# Reading an antibody interface, mutation by mutation

The target is a DUF4189 domain-containing protein from Pseudomonadota.

Target sequence: MRESRYGAVAVYFTNGLWDSRKMFASVHGINSVQRARQMALQACNRKSGRTCKIYFDYGNQCASVVMGQSSQGLEGFPGLSTQRGQAALDAMQKCLAANAKGCEFVMQEECSLPIY

Starting antibody Fv, with each chain (H: heavy, L: light) numbered sequentially and target residues left unprefixed: VH: QVQLQQSDAELVKPGASVKISCKASGYNLIFSQIHWVKQKPEQGLEWIGYIDFFDDVTKYNEKFKGKATLTADKSSSTAYMQLNSLTSEDSAVYFCKMSSHGYWGQGTTLTVSS VL: DIVMTQSQKFMSTSLGNRVSVTCKASQNVRNRVAWFQQKPGQSPKTLIYSASTRASGVPDRFTGSGSGTDFTLTINNVQSEDLAEYFCQQAYSVPLTFGGGTKLEIK

A model of the two together, with the target as the first chain:
């Protein structure tokens, strides 16, 4: 019997004209998307001392996040894949394809793959 | 591909208010600022202010405080600029733009006429 | 407020030539300068940000240079589609301010 697993990523972010403050927290391997979101927010709020918001949630996949500076300003590039190792590649490839500067991981790959 | 779609041109009477919209597509705005710029015919560009989509923090050019009010609706990925107490000096094309140096919307022409 | 001055309001050139549009800030803005192109009847388009970084999709013939107070947009091998007005902008401090613009004409 397949059992779904979920993750969520929460963020606190402020931006000036040329500097920003950002803080990420994530959870993975949770059996409810609603609980994953709640746990990610709580972790982010504790870590930042601020009121965080959900960036995204995901199910039955691996996830990673790269950030870089594009012509649009600071951008996040979530990567997702059902294959381990491929979410991190997806995230970095999106950042590079946008011609963003300083593409760096802000969330290393984490997996919330189903349990059989 | 990011696109900023602004609301249609407006023709309004002096003393009225108008609300111009700027809707983003193809982009998550959680880290974004939407900036607003005024351009009168045969004149340069004037920065009005920005709104930060994460926390609704705004910054205004002092010239536009009391004239412009910037808001955001995160659920629809739409920024708004309300212009109050309109006069003929407010007749211009108004642009939204992604960050200080990002993509520009197509512009919204405002005509204030008796 | 930081004043951005584009001393040349009009410039005229021929196809294939190199032109330079200059912009001077009234105080140090580090590299927080962008350049925009506005063709007749269109909205502006971002060409350069952070003084010298080309925006995605902008041809290599457009280059930006400078730091501090003196900034230059250089257009190499000018093409007919480069007929436009060019604006600099500082994004170092609020309020953000634009130069007065330089209209490029192609003979």
């Amino acid at each position: 019997m397949r059992e779904s697993r979920y993750g969520a990523v929460a963020v606190y972010f402020t931006n000036g004209l040329w500097d920003s403050r950002k803080m990420f927290a994530s959870v993975h391997g949770i059996n409810s998307v609603q609980r994953a979101r709640q746990m990610a927010l709580q972790a982010c709020n504790r870590k930042s001392g601020r009121t965080c918001k959900i960036y995204f949630d995901y199910g039955n996949q691996c996830a990673s996040v790269v950030m870089g500076q594009s012509s649009q300003g600071l951008e996040g590039f979530p990567g997702l894949s059902t294959q381990r190792g491929q979410a991190a590649l997806d995230a970095m490839q999106k950042c590079l394809a946008a011609n963003a500067k300083g593409c760096e991981f802000v969330m290393q790959e984490e997996c919330s793959l189903p349990i059989y | 591909q990011v696109q900023l779609q602004q609301s249609d041109a407006e023709l309004v009477k002096p003393g009225a208010s108008v609300k111009i919209s700027c809707k983003a597509s193809g982009y998550n705005l959680i880290f974004s600022q939407i900036h607003w710029v005024k351009q009168k015919p045969e004149q340069g560009l004037e920065w009005i202010g920005y709104i930060d989509f994460f926390d609704d923090v705004t910054k205004y050019n002092e010239k536009f405080k009391g004239k412009a009010t910037l808001t955001a609706d995160k659920s629809s990925s739409t920024a708004y600029m309300q212009l109050n107490s309109l006069t003929s000096e407010d007749s211009a094309v108004y642009f939204c733009k992604m960050s200080s140096h990002g993509y520009w919307g197509q512009g919204t022409t405002l005509t204030v006429s008796s | 407020d930081i004043v951005m001055t584009q001393s040349q309001k009009f410039m005229s050139t021929s196809l294939g030539n190199r032109v330079s549009v200059t912009c001077k800030a009234s105080q140090n803005v580090r590299n927080r300068v962008a350049w925009f192109q506005q063709k007749p009847g269109q909205s502006p388009k971002t060409l350069i940000y952070s003084a010298s970084t080309r925006a995605s999709g902008v041809p290599d013939r457009f280059t930006g240079s400078g730091s501090g107070t003196d900034f230059t947009l250089t257009i190499n091998n000018v093409q007919s589609e480069d007929l436009a007005e060019y604006f600099c902008q500082q994004a170092y401090s609020v309020p953000l301010t634009f130069g007065g613009g330089t209209k490029l004409e192609i003979k």

Every structure and outcome here is a computed prediction, not a laboratory measurement.

## 1. H:F31V and L:L96I

In the starting baseline, H:F31 of CDR-H1 nestles among V11, F13, F24, Y55, M67 and G76, while L:L96 of CDR-L3 touches L17. Would these mutations be a gain or a loss for predicted binding?

A large loss, with no reliable pose. Valine probably underfills the hydrophobic pocket, though the isoleucine may also contribute.

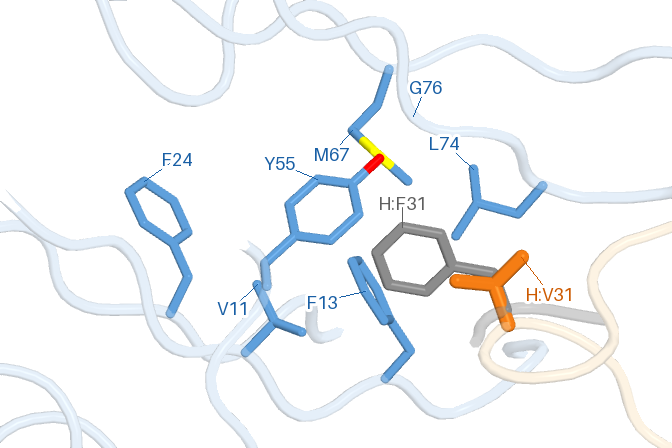
H:F31V near V11, F13, F24 and Y55, with the old side chain gray, the new one orange and target residues blue. Each close-up shows one of several predicted models, with close polar atoms joined by dashes; the text counts only contacts that most of the models share.

## 2. H:S99H and L:Y49N

H:S99 in CDR-H3 hydrogen-bonds to the Q72 backbone, and framework residue L:Y49 rests against S71. Is this candidate predicted to be weaker or stronger?

Weaker, and its placement is uncertain. Histidine may crowd the target loop, or asparagine may fail to replace the tyrosine's broad surface.

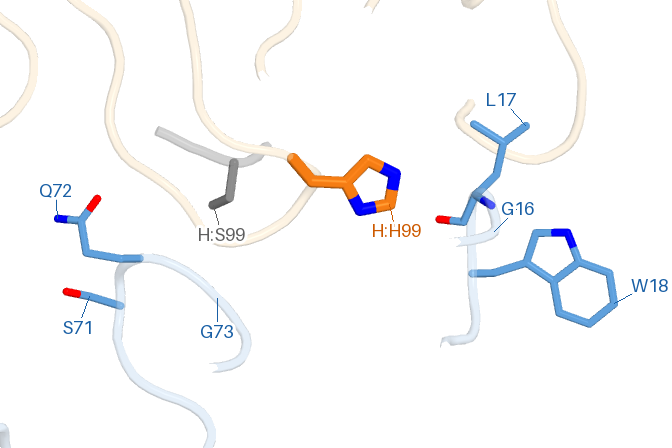
H:S99H beside S71, Q72 and G73.

## 3. H:F54Y, L:R30L and L:L96M

H:F54 in CDR-H2 lies against V11, Y12, F13 and K53, with a backbone hydrogen bond to K53. L:R30 has no consistent contact, and L:L96 meets L17. If we make these mutations, do we lose predicted affinity?

Yes, it falls sharply, and no dependable pose emerges. The added hydroxyl may suit the phenylalanine's site poorly, but the three effects cannot be separated.

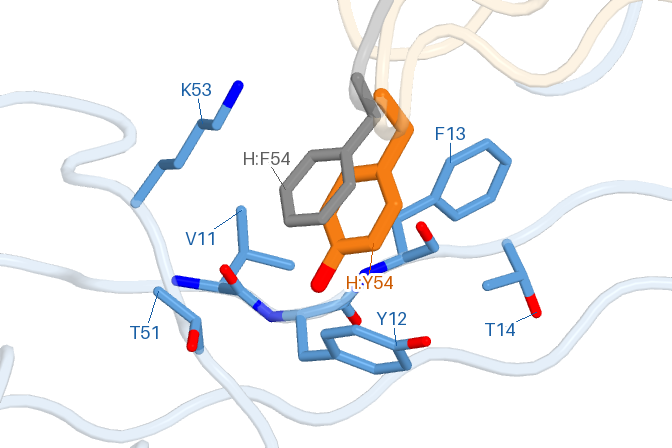
H:F54Y near V11, Y12, F13 and K53, overlaid on the baseline pose.

## 4. H:Y27D, L:Y92L and L:L96M

H:Y27 in CDR-H1 contacts Q72 and E75. In CDR-L3, L:Y92 grazes L17 and W18, and L:L96 touches L17. Does this candidate gain or lose modelled affinity against the baseline?

It loses heavily, with no settled pose. Aspartate could repel E75, although either light-chain mutation may share the blame.

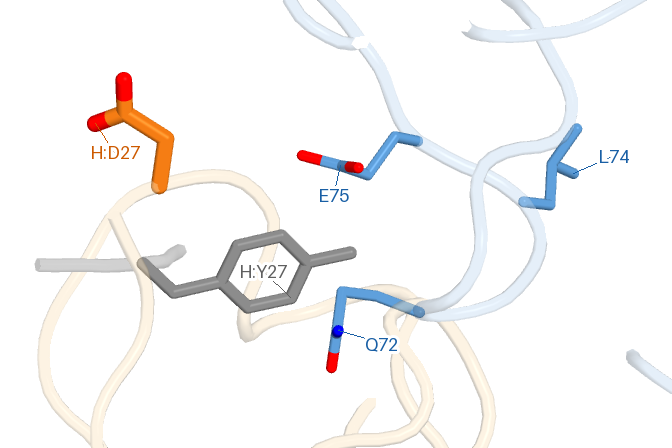
H:Y27D near Q72 and E75, overlaid on the baseline pose.

## 5. H:Y27K

The same tyrosine, against Q72 and E75, now changes alone. Which better describes the predicted result: a stronger binder or a weaker one?

A stronger binder. Lysine forms a salt bridge with E75, suggesting that complementary charge serves better here than aromatic packing. H:Y27K enters the baseline.

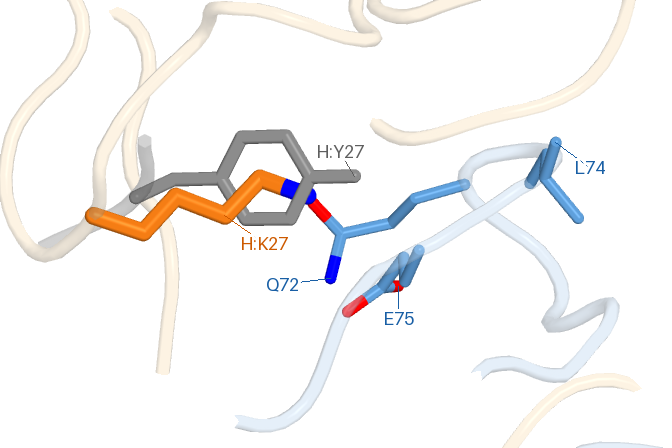
H:Y27K beside Q72, L74 and E75.

## 6. H:K27F, H:N28G and H:M98N

H:K27 pairs with E75, its neighbor H:N28 contacts Y55, and H:M98 in CDR-H3 leans on Q72. Do these mutations weaken predicted binding?

Yes, greatly, and the pose is unresolved. Phenylalanine cannot keep the salt bridge, and the two smaller residues probably give up packing.

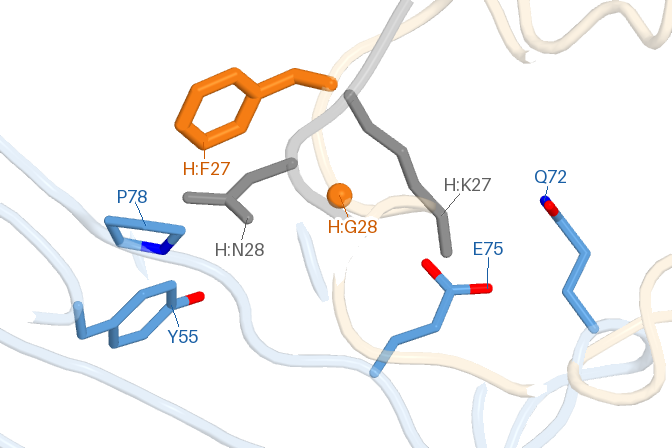
H:K27F and H:N28G near Y55, Q72 and E75, overlaid on the baseline pose.

## 7. H:I30V, L:Y49M and L:A91L

H:I30 in CDR-H1 touches Y55. L:Y49 covers S70 and S71, hydrogen-bonding to the latter's backbone, while L:A91 in CDR-L3 brushes L17 and W18. Would this be a computed gain or loss?

A large loss, without a trustworthy pose. Methionine lacks the tyrosine's ring and hydroxyl, which may matter, as may a shorter H:30 or bulkier L:91.

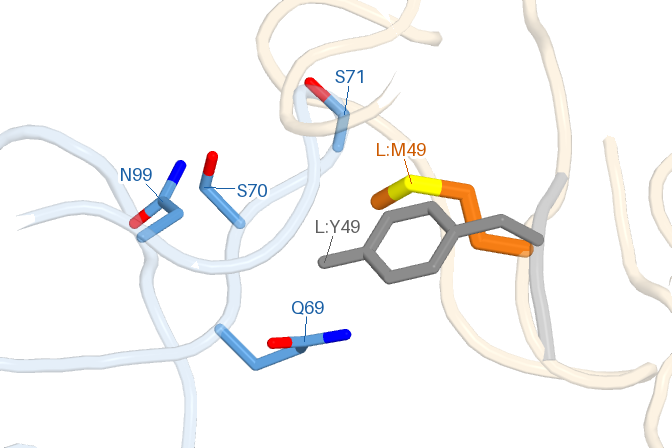
L:Y49M near S70, S71 and N99, overlaid on the baseline pose.

## 8. H:F31M

H:F31 fills the pocket lined by V11, F13, F24, Y55, M67 and G76. Weaker or stronger in the prediction: the binder with methionine there?

Much weaker, with no clear placement. Since nothing else changes, hydrophobicity alone seems insufficient; the pocket probably needs a flat, rigid ring among its own aromatics.

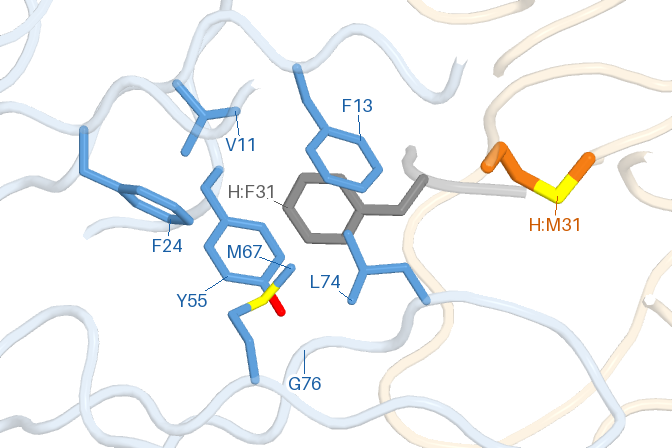
H:F31M among V11, F13, F24, Y55 and M67.

## 9. L:R32G

L:R32 in CDR-L1 lies against W18. If we substitute glycine, do we lose expected affinity?

Yes, it drops steeply, and the pose becomes unreliable. Arginine can stack its charged end on a tryptophan ring, whereas glycine offers no side chain and may loosen the loop.

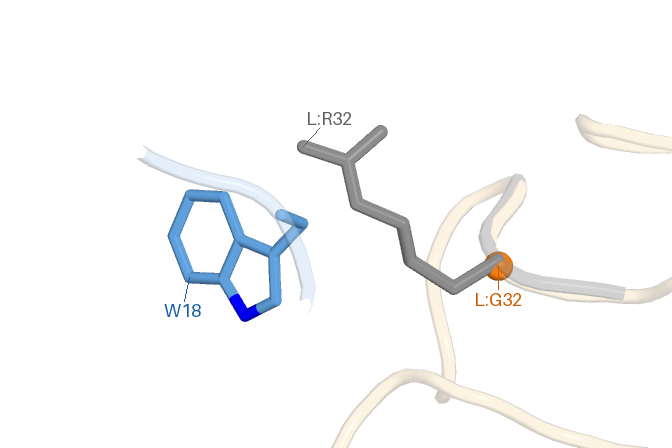
L:R32G beside W18, overlaid on the baseline pose.

## 10. H:Y50V, H:D55Y and L:Y49L

In CDR-H2, H:Y50 contacts L17 and H:D55 skims F13 and K53. L:Y49 holds S70 and S71. Does this candidate gain or lose predicted affinity?

It loses a great deal, and no convincing pose appears. Removing two contacting tyrosines is a plausible cause, as is trading an acid near K53 for a bulky ring.

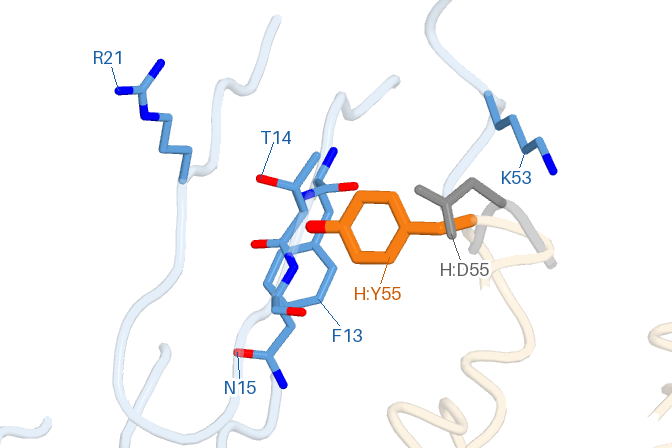
H:D55Y near F13, N15 and K53, overlaid on the baseline pose.

## 11. H:S99G, H:Y103T and L:T53N

In CDR-H3, H:S99 hydrogen-bonds to the Q72 backbone and H:Y103 rests on Q72. L:T53 in CDR-L2 just reaches K101. Is the modelled binder stronger or weaker than the baseline?

Stronger. H:T103 hydrogen-bonds to Q72 through both backbone and side chain, and L:N53 packs against K101. H:G99 only grazes Q72, and H:H101 loses a hydrogen bond to the S71 backbone. The new contacts apparently outweigh those losses, though no mutation can be credited individually. All three join the baseline.

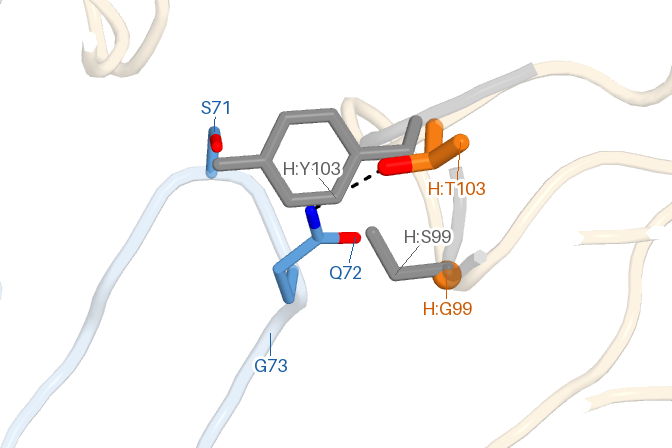
H:Y103T and H:S99G beside S71, Q72 and G73.

## 12. H:N28I and H:Y50F

H:N28 now only brushes Y55, while H:Y50 presses on L17. Do these mutations make a weaker predicted binder?

Yes, weaker. H:I28 finds no lasting contact and H:F50 scarcely reaches L17. The tyrosine's hydroxyl may help maintain that packing, or isoleucine may disturb CDR-H1.

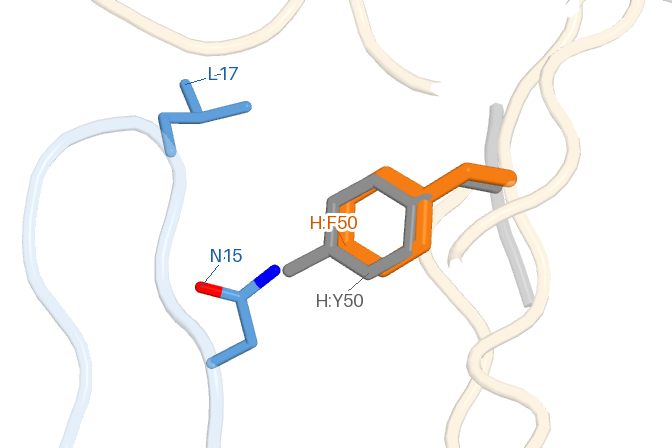
H:Y50F near N15 and L17.

## 13. H:D52N and H:H101S

H:D52 in CDR-H2 lightly touches F13 and N15, and H:H101 in CDR-H3 sits against S71. Would this pair be a gain or a loss for computed binding?

A gain. H:N52 hydrogen-bonds to the N15 backbone, and H:S101 to the S71 backbone. Unlike aspartate, asparagine can donate a hydrogen bond, which may help, though neither mutation is tested alone. Both enter the baseline.

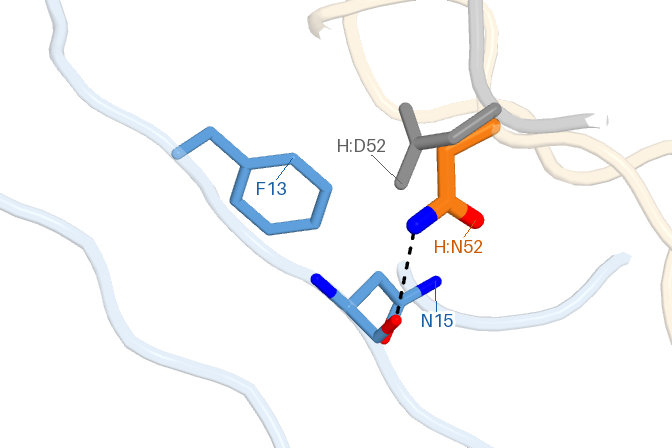
H:D52N beside F13 and N15.

## 14. H:I30Y, H:F31N and H:T103S

H:I30 touches Y55, H:F31 occupies the hydrophobic pocket, and H:T103 hydrogen-bonds to Q72. Is this candidate expected to be weaker or stronger?

Much weaker. H:Y30 still meets Y55, but H:N31 retains only F13 and H:S103 hardly touches Q72. The H:K27 salt bridge and the H:N52 bond to N15 disappear. H:Q33 switches its hydrogen bond from the G16 backbone to that of N15, and L:R32 gains one to the W18 backbone. Vacating the pocket probably shifts the wider interface, although the other mutations may contribute.

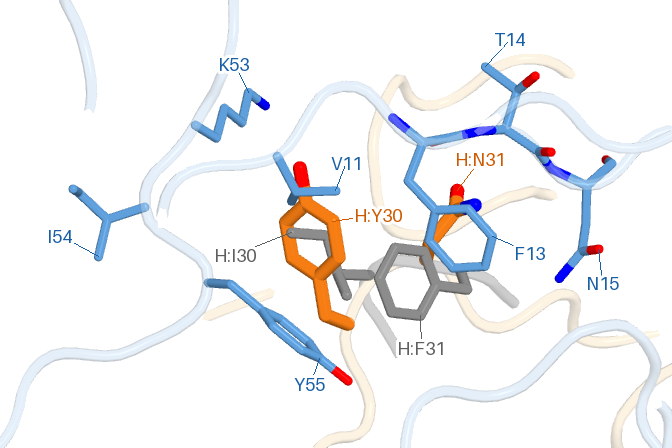
H:F31N and H:I30Y near V11, F13, K53 and Y55.

## 15. H:S101G

H:S101 hydrogen-bonds to the S71 backbone. If we make it glycine, do we lose predicted affinity?

No, it stays about the same. Glycine makes only slight contact with S71, so the serine's bond seems dispensable. The baseline keeps serine.

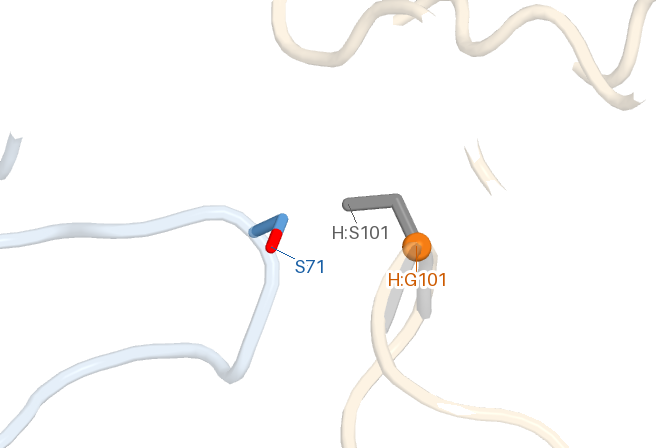
H:S101G beside S71.

## What does this target want from a binder?

The best design is candidate 13, carrying H:Y27K, H:D52N, H:S99G, H:H101S, H:Y103T and L:T53N. It is predicted to bind far better than the start, with a confidently modelled interface.

Final sequence: VH: QVQLQQSDAELVKPGASVKISCKASGKNLIFSQIHWVKQKPEQGLEWIGYINFFDDVTKYNEKFKGKATLTADKSSSTAYMQLNSLTSEDSAVYFCKMGSSGTWGQGTTLTVSS VL: DIVMTQSQKFMSTSLGNRVSVTCKASQNVRNRVAWFQQKPGQSPKTLIYSASNRASGVPDRFTGSGSGTDFTLTINNVQSEDLAEYFCQQAYSVPLTFGGGTKLEIK

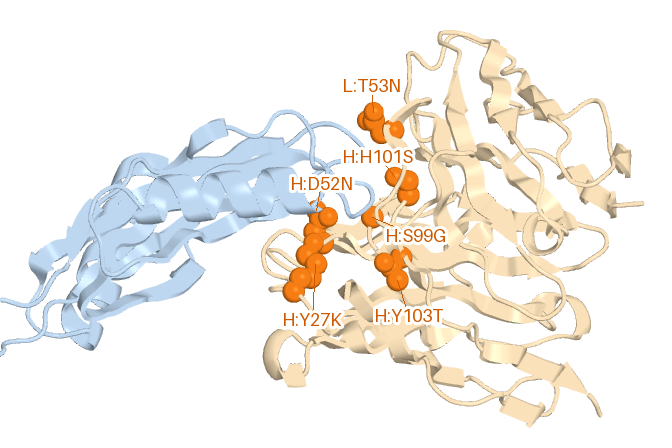
The final complex, with the target pale blue, the binder pale orange and side chains that differ from the start as orange spheres.

The predictions most clearly favor phenylalanine at H:31 in the hydrophobic pocket, lysine at H:27 opposite E75, and arginine at L:32 against W18.

Combined mutations give more tentative support to small CDR-H3 residues along S71 and Q72, including threonine at H:103, and to asparagines at H:52 and L:53, facing N15 and K101. They also favor keeping H:F54 against V11 through F13, L:Y49 over S70 and S71, and H:Y50 and L:L96 on L17.

The changes to avoid, by these predictions, are losing the ring at H:31, stripping the side chain from L:32 and, less certainly, placing an acid opposite E75 or adding bulk at H:99.